# Side-chain swaps in a nanobody against a bacterial DUF3892 protein

The target is a bacterial DUF3892 domain-containing protein.

Target sequence: MITARIRCINKTDRSSAWERIRSVGGVNPDGKNWKLTLNDAIVGIENKTYAFYVERPAGDRVNVVLAKSAYGNKYLKTTSDGDQPNNLLSLPECP

Starting nanobody, numbered sequentially along the chain: QVQLQESGGGLVQPGGSLRLSCAASGFTLSDYHMYWVRQAPGEGREWVSVINPGSDDTYYADSVKGRFTIARDNVKNTLYLLMDSLKSDDTAVYYCAAFKAPTPSGSPRYHWGQGTQVTVSS

All structures and binding outcomes here are computed predictions, and none has been checked by experiment.

## The nanobody's three binding loops

Round 1 pairs H33Q in the binder's CDR1 with T103N in its CDR3. Should these swaps be made, recognition of the target is predicted to deteriorate. Neither the start nor the variant settles into a trustworthy position on the target, so there are no contacts to compare. Glutamine gives up histidine's flat ring and asparagine gives up threonine's methyl group, but the loss cannot be assigned to either.

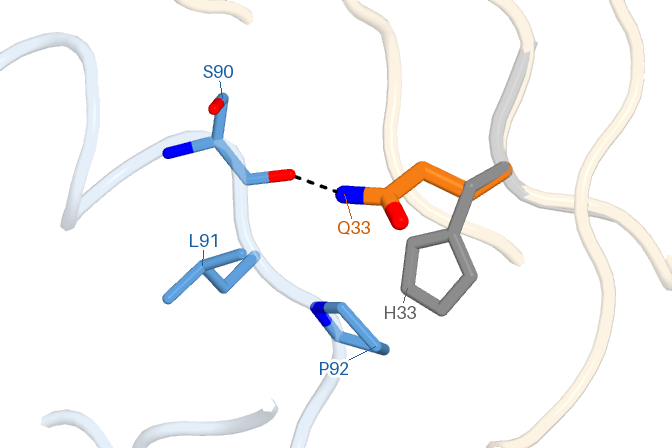
H33Q near target S90, L91 and P92, with the old binder laid onto the new pose, the old side chain in gray, the new one in orange and target residues in blue. In every panel, a dashed line is a polar contact in that particular model; the description keeps to bonds found in a majority of the models.

Round 2 returns to the start and makes N52T in CDR2 and Y110Q in CDR3. The binder bearing these swaps is expected to stick to the target less well than the best design so far. One swap trades an amide for a branched alcohol, and the other trades a broad aromatic ring for a flexible amide. With both complexes uncertain, contacts cannot tell us which matters.

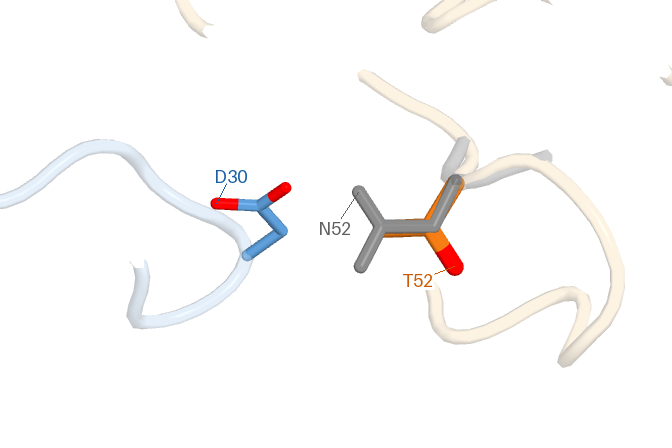
N52T near target D30, with the old binder laid onto the new pose.

Round 3 tries Y35L in CDR1, and the model says it weakens the interface with the target. Again, neither binder has a dependable placement. Leucine is hydrophobic but lacks tyrosine's ring, reach and hydroxyl, so a reasonable inference is that this position needs more than a greasy side chain.

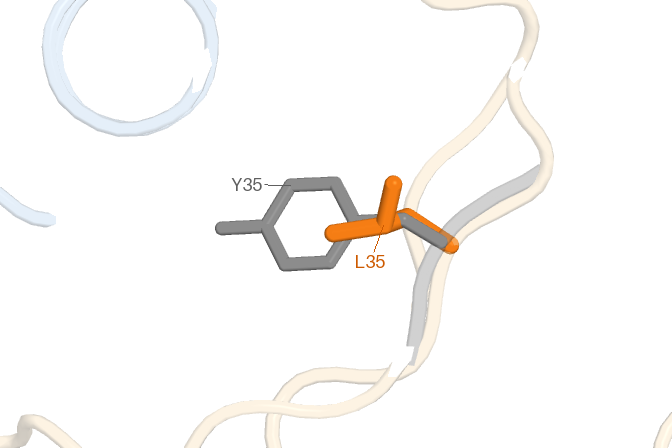
Y35L, with the old binder laid onto the new pose and no target residue near enough to draw.

Round 4 makes S107Y in CDR3. Following this swap, the binder is predicted to hold the target less tightly. A large ring in place of a small serine might crowd the loop or change its shape, though the structures are too uncertain to show either.

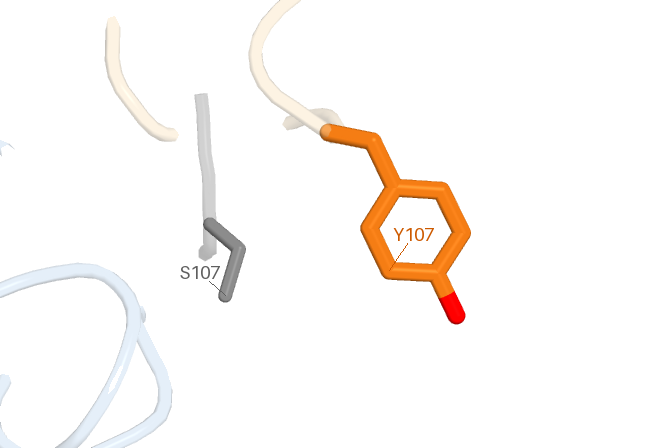
S107Y, with the old binder laid onto the new pose and no target residue within drawing distance.

Round 5 changes CDR2 alone, and the short version for N52D is likely worse binding in the model. Aspartate has nearly the shape of asparagine, but it carries a negative charge and its side chain no longer donates hydrogen bonds. Either difference could be responsible, and there are no reliable contacts to decide between them. The start remains the best design so far.

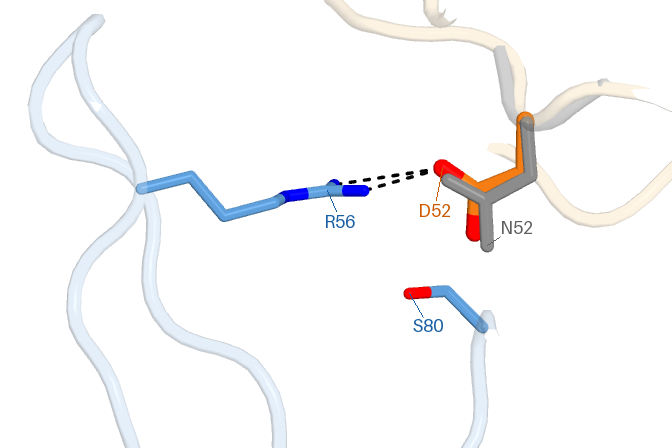
N52D near target R56 and S80, with the old binder laid onto the new pose.

## CDR3 and the target's strands

Round 6 makes G106S in CDR3. In this variant, the computed interaction with the target is strengthened, and it becomes the best design so far. The binder now takes up a credible position, with its S106 just brushing K35 on a target strand.

So light a contact hardly explains the gain. Glycine allows many backbone shapes and serine allows fewer, so the swap may help hold CDR3 in a shape that suits the target.

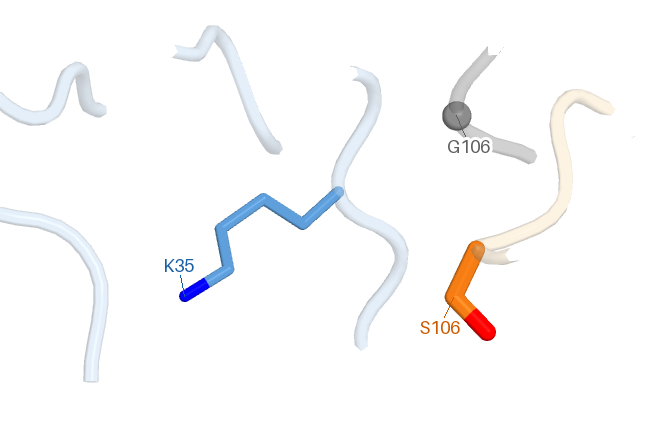
G106S beside target K35, with the old binder laid onto the new pose.

Round 7 carries G106S forward and adds S105W next door. Should this swap be made, predicted recognition of the target deteriorates sharply. Binder S105 lies lightly against target W34, K35, L36 and Y50, whereas the tryptophan variant has no dependable placement. Those largely hydrophobic neighbors might seem to invite a big ring, but the likelier reading is that there is too little room for one.

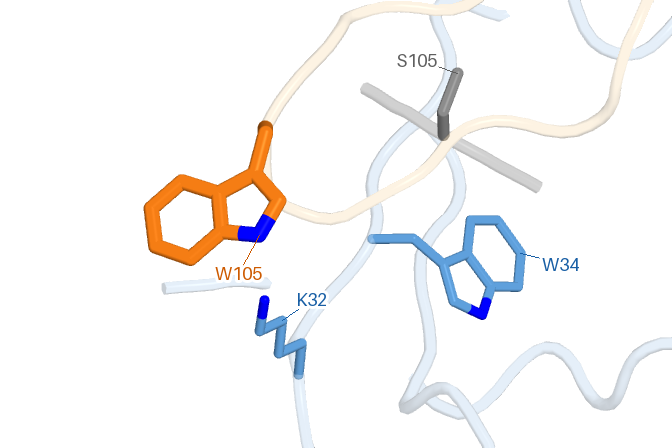
S105W near target K32 and W34, with the variant laid onto the earlier design's pose.

Round 8 combines N52S in CDR2 with T103L in CDR3. The binder bearing this pair is predicted to stick far worse than the best design so far. Beforehand, binder N52 only grazes target M1, while binder T103 hydrogen-bonds to target N28 and rests against both N28 and P29. Afterward, the model cannot place the binder with confidence. Leucine cannot make threonine's side-chain hydrogen bond, which is a plausible cost, but N52S may contribute too.

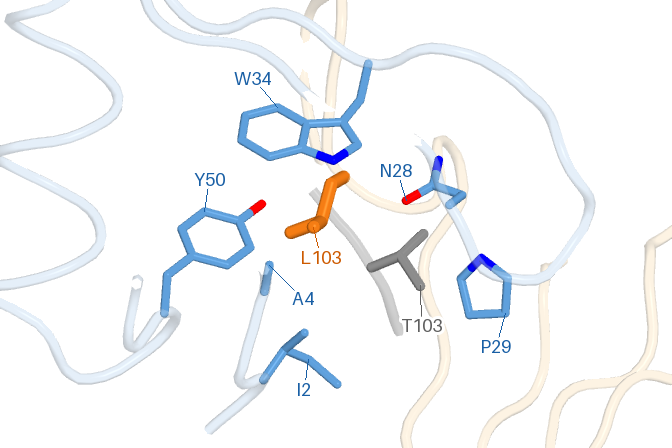
T103L among target I2, A4, N28, P29, W34 and Y50.

Round 9 tries P102R in CDR3. The model says this swap strengthens the interface, so it joins G106S in the best design so far. Proline and arginine both make only glancing contact with target I2, and that leaves the gain unexplained. Releasing proline's constraint on the backbone may let the neighboring residues settle better. No salt bridge appears for the new charge.

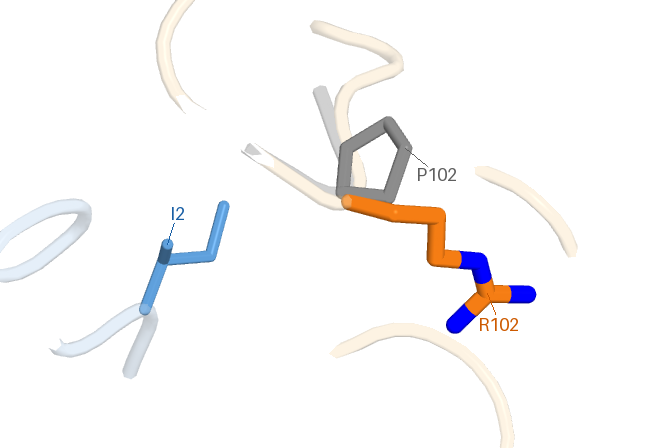
P102R beside target I2.

Round 10 replaces another CDR3 proline, with P104F. Following this swap, the binder is expected to bind less tightly, so the proline stays. Binder P104 nestles against target A4, W34 and Y50, and its backbone hydrogen-bonds to target N28. Phenylalanine keeps all of this and also packs against target I2, N28, L36 and F52.

The cost appears on either side of it. Binder T103 loses its hydrogen bond and packing with target N28, and binder S106 loses the hydrogen bond it now makes to the backbone of target K35. The larger ring probably gains its own contacts by displacing the loop, which is why a swap has to be judged across the whole interface.

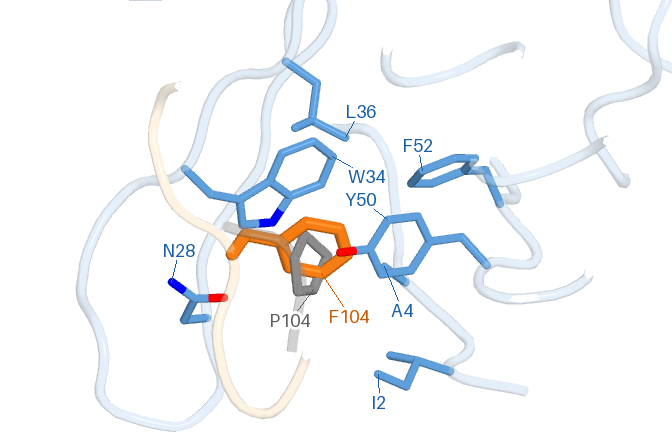
P104F among target I2, A4, N28, W34, L36, Y50 and F52.

Round 11 pairs L29F in CDR1 with F99L in CDR3. The short version for this pair is likely better binding in the model, and both swaps are carried forward. Binder position 29 has no lasting contact with the target as either residue. Binder F99 presses against target T49, while the smaller L99 only skims target T49 and Y50.

New contacts form elsewhere: binder V50 meets target K48, binder D57 hydrogen-bonds to the backbone of target M1, and binder Y110 leans on target V43. This suggests that the loops or the whole binder seat a little differently, although neither swap can take the credit alone.

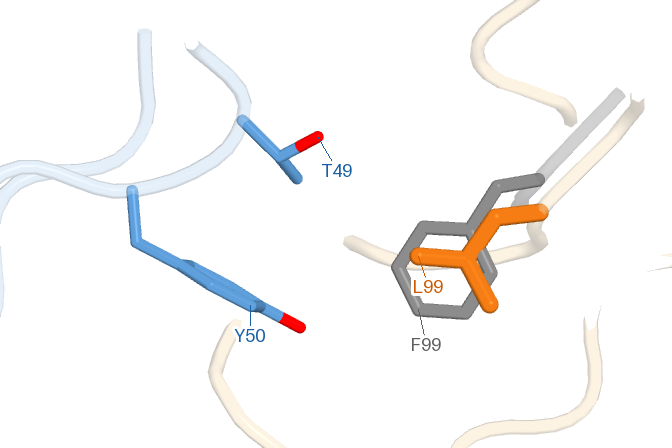
F99L beside target T49 and Y50.

Round 12 makes T103S in CDR3. In this variant, the predicted interaction with the target is essentially preserved, and the best design so far keeps its threonine. Serine retains the hydrogen bond to target N28 but gives up the packing against it. The hydroxyl therefore seems to be the useful part of the side chain, with the methyl adding little. That fits the poorer variants containing T103N and T103L, though each carries a second swap.

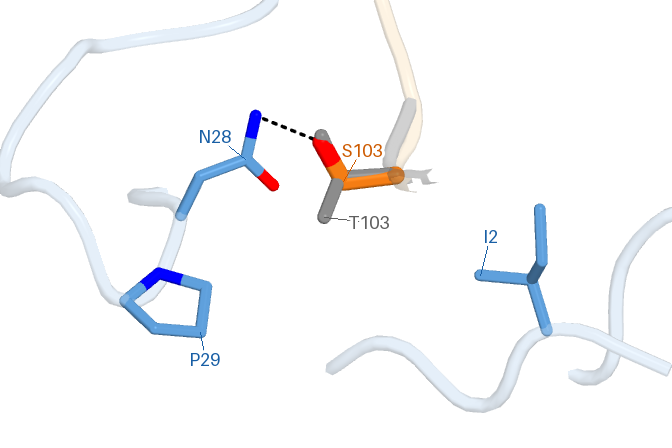
T103S beside target I2, N28 and P29.

## The target's helix and the loop after it

Round 13 makes two CDR3 swaps, S106N and Y110R. Should both be made, recognition of the target is expected to deteriorate severely. Binder S106 hydrogen-bonds to the backbone of target K35, while binder Y110 lies against V43 and hydrogen-bonds to N47 on the target's helix. The variant loses any reliable placement. Asparagine may be too long for serine's spot, and charged, flexible arginine is a poor stand-in for a ring resting on valine, but the two effects cannot be separated.

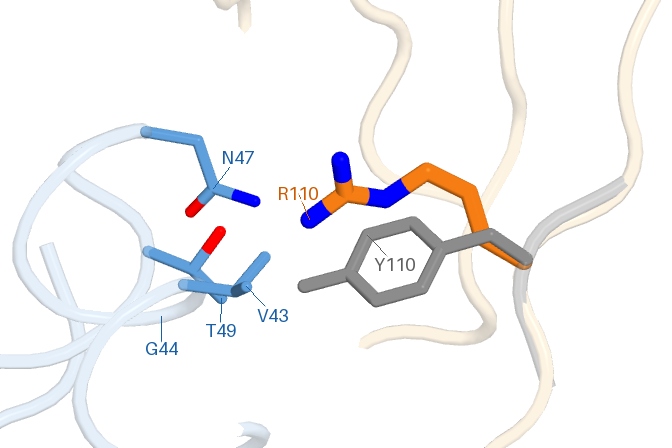
Y110R near target V43, G44, N47 and T49, with the variant laid onto the earlier design's pose.

Round 14 revisits CDR1 with Y35T. The binder bearing this swap is predicted to stick far worse than the best design so far. Binder Y35 packs against target N47 and hydrogen-bonds to T49 in the adjoining target loop, and with threonine the complex becomes uncertain. Threonine has a hydroxyl but holds it much closer to the backbone. Since leucine also fares worse here, the position appears to need a long, flat side chain with a polar tip.

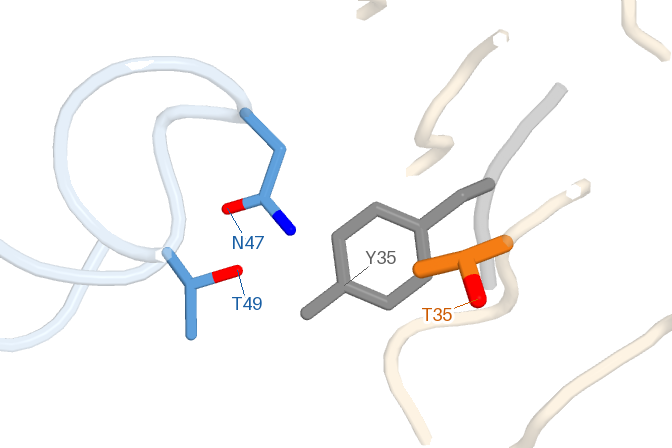
Y35T beside target N47 and T49.

## CDR3 around target Y50

Round 15 tries P104D, and the model says it greatly weakens the interface. Proline sits in the mostly nonpolar patch formed by target A4, W34 and Y50, while the aspartate variant finds no convincing position. Burying a charge there would probably cost its contact with water and return little. Together with P104F, this points to a site that prefers a compact, nonpolar residue, and perhaps proline's rigidity as well.

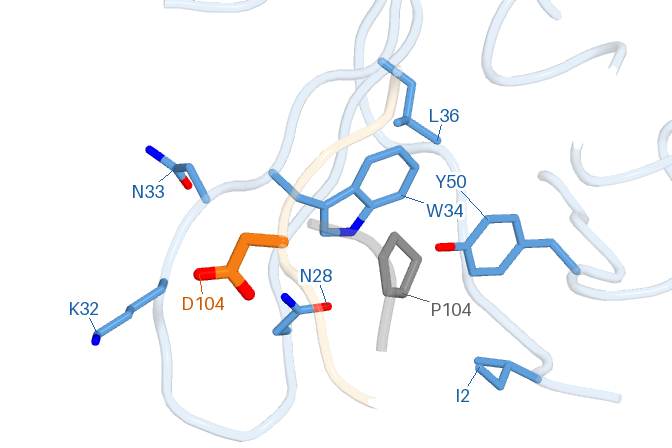
P104D near target N28, W34, L36 and Y50, with the variant laid onto the earlier design's pose.

Round 16 makes L99G near the base of CDR3. Following this swap, the binder is predicted to bind far less tightly. Binder L99 has only faint contact with target T49 and Y50, yet the glycine variant cannot be placed reliably. Those contacts seem too slight to explain so large a loss. Leucine, like phenylalanine before it, may support the loop from within, where glycine would leave a gap and a looser backbone.

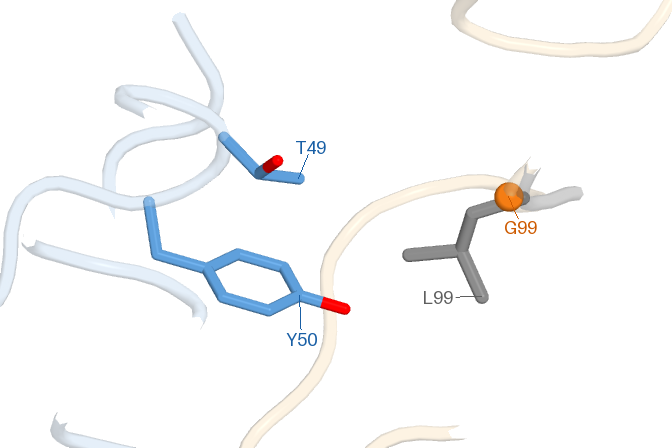
L99G near target T49 and Y50, with the variant laid onto the earlier design's pose.

## The whole interface

The best design overall is the round 11 variant, which carries L29F, F99L, P102R and G106S. Its predicted binding is far better than that of the start, although confidence in the modelled interface is only moderate.

Final sequence: QVQLQESGGGLVQPGGSLRLSCAASGFTFSDYHMYWVRQAPGEGREWVSVINPGSDDTYYADSVKGRFTIARDNVKNTLYLLMDSLKSDDTAVYYCAALKARTPSSSPRYHWGQGTQVTVSS

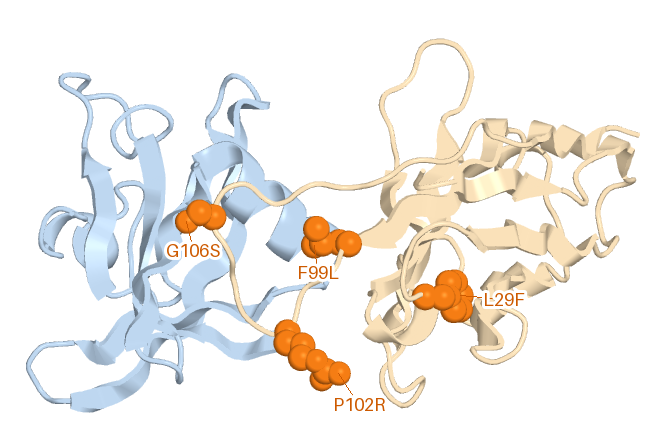
The whole final complex, with the target in pale blue, the binder in pale orange and the side chains that differ from the start as orange spheres.

Against the target's strands, the predictions favor a CDR3 tip built from small residues. Binder position 103 suits a hydroxyl for target N28, from either threonine or serine. Position 104 suits a compact proline against target A4, W34 and Y50, and position 106 a serine that reaches the backbone of target K35.

Around the target's helix, they favor tyrosines that both pack and hydrogen-bond: binder Y35 with target N47 and T49, and binder Y110 with target V43 and N47. The evidence is firmer for Y35, since Y110 is only ever swapped as part of a pair.

The rest of the modelled interface is mostly rings and nonpolar side chains. Binder H33 meets target I2, binder W47 meets target V43 and N47, and binder P108 meets target L36 and D40. Binder V50 and Y59 lie against target K48, while binder Y59 and D57 engage target M1. None of these is swapped alone, so their preferences remain open.

Positions with little direct contact also matter. The predictions favor asparagine at binder position 52, arginine over proline at 102, and leucine at 99 together with phenylalanine at 29. They disfavor large aromatic rings at 104, 105 and 107, a negative charge at 52 or 104, a shorter side chain at 35, and glycine at 99 or 106.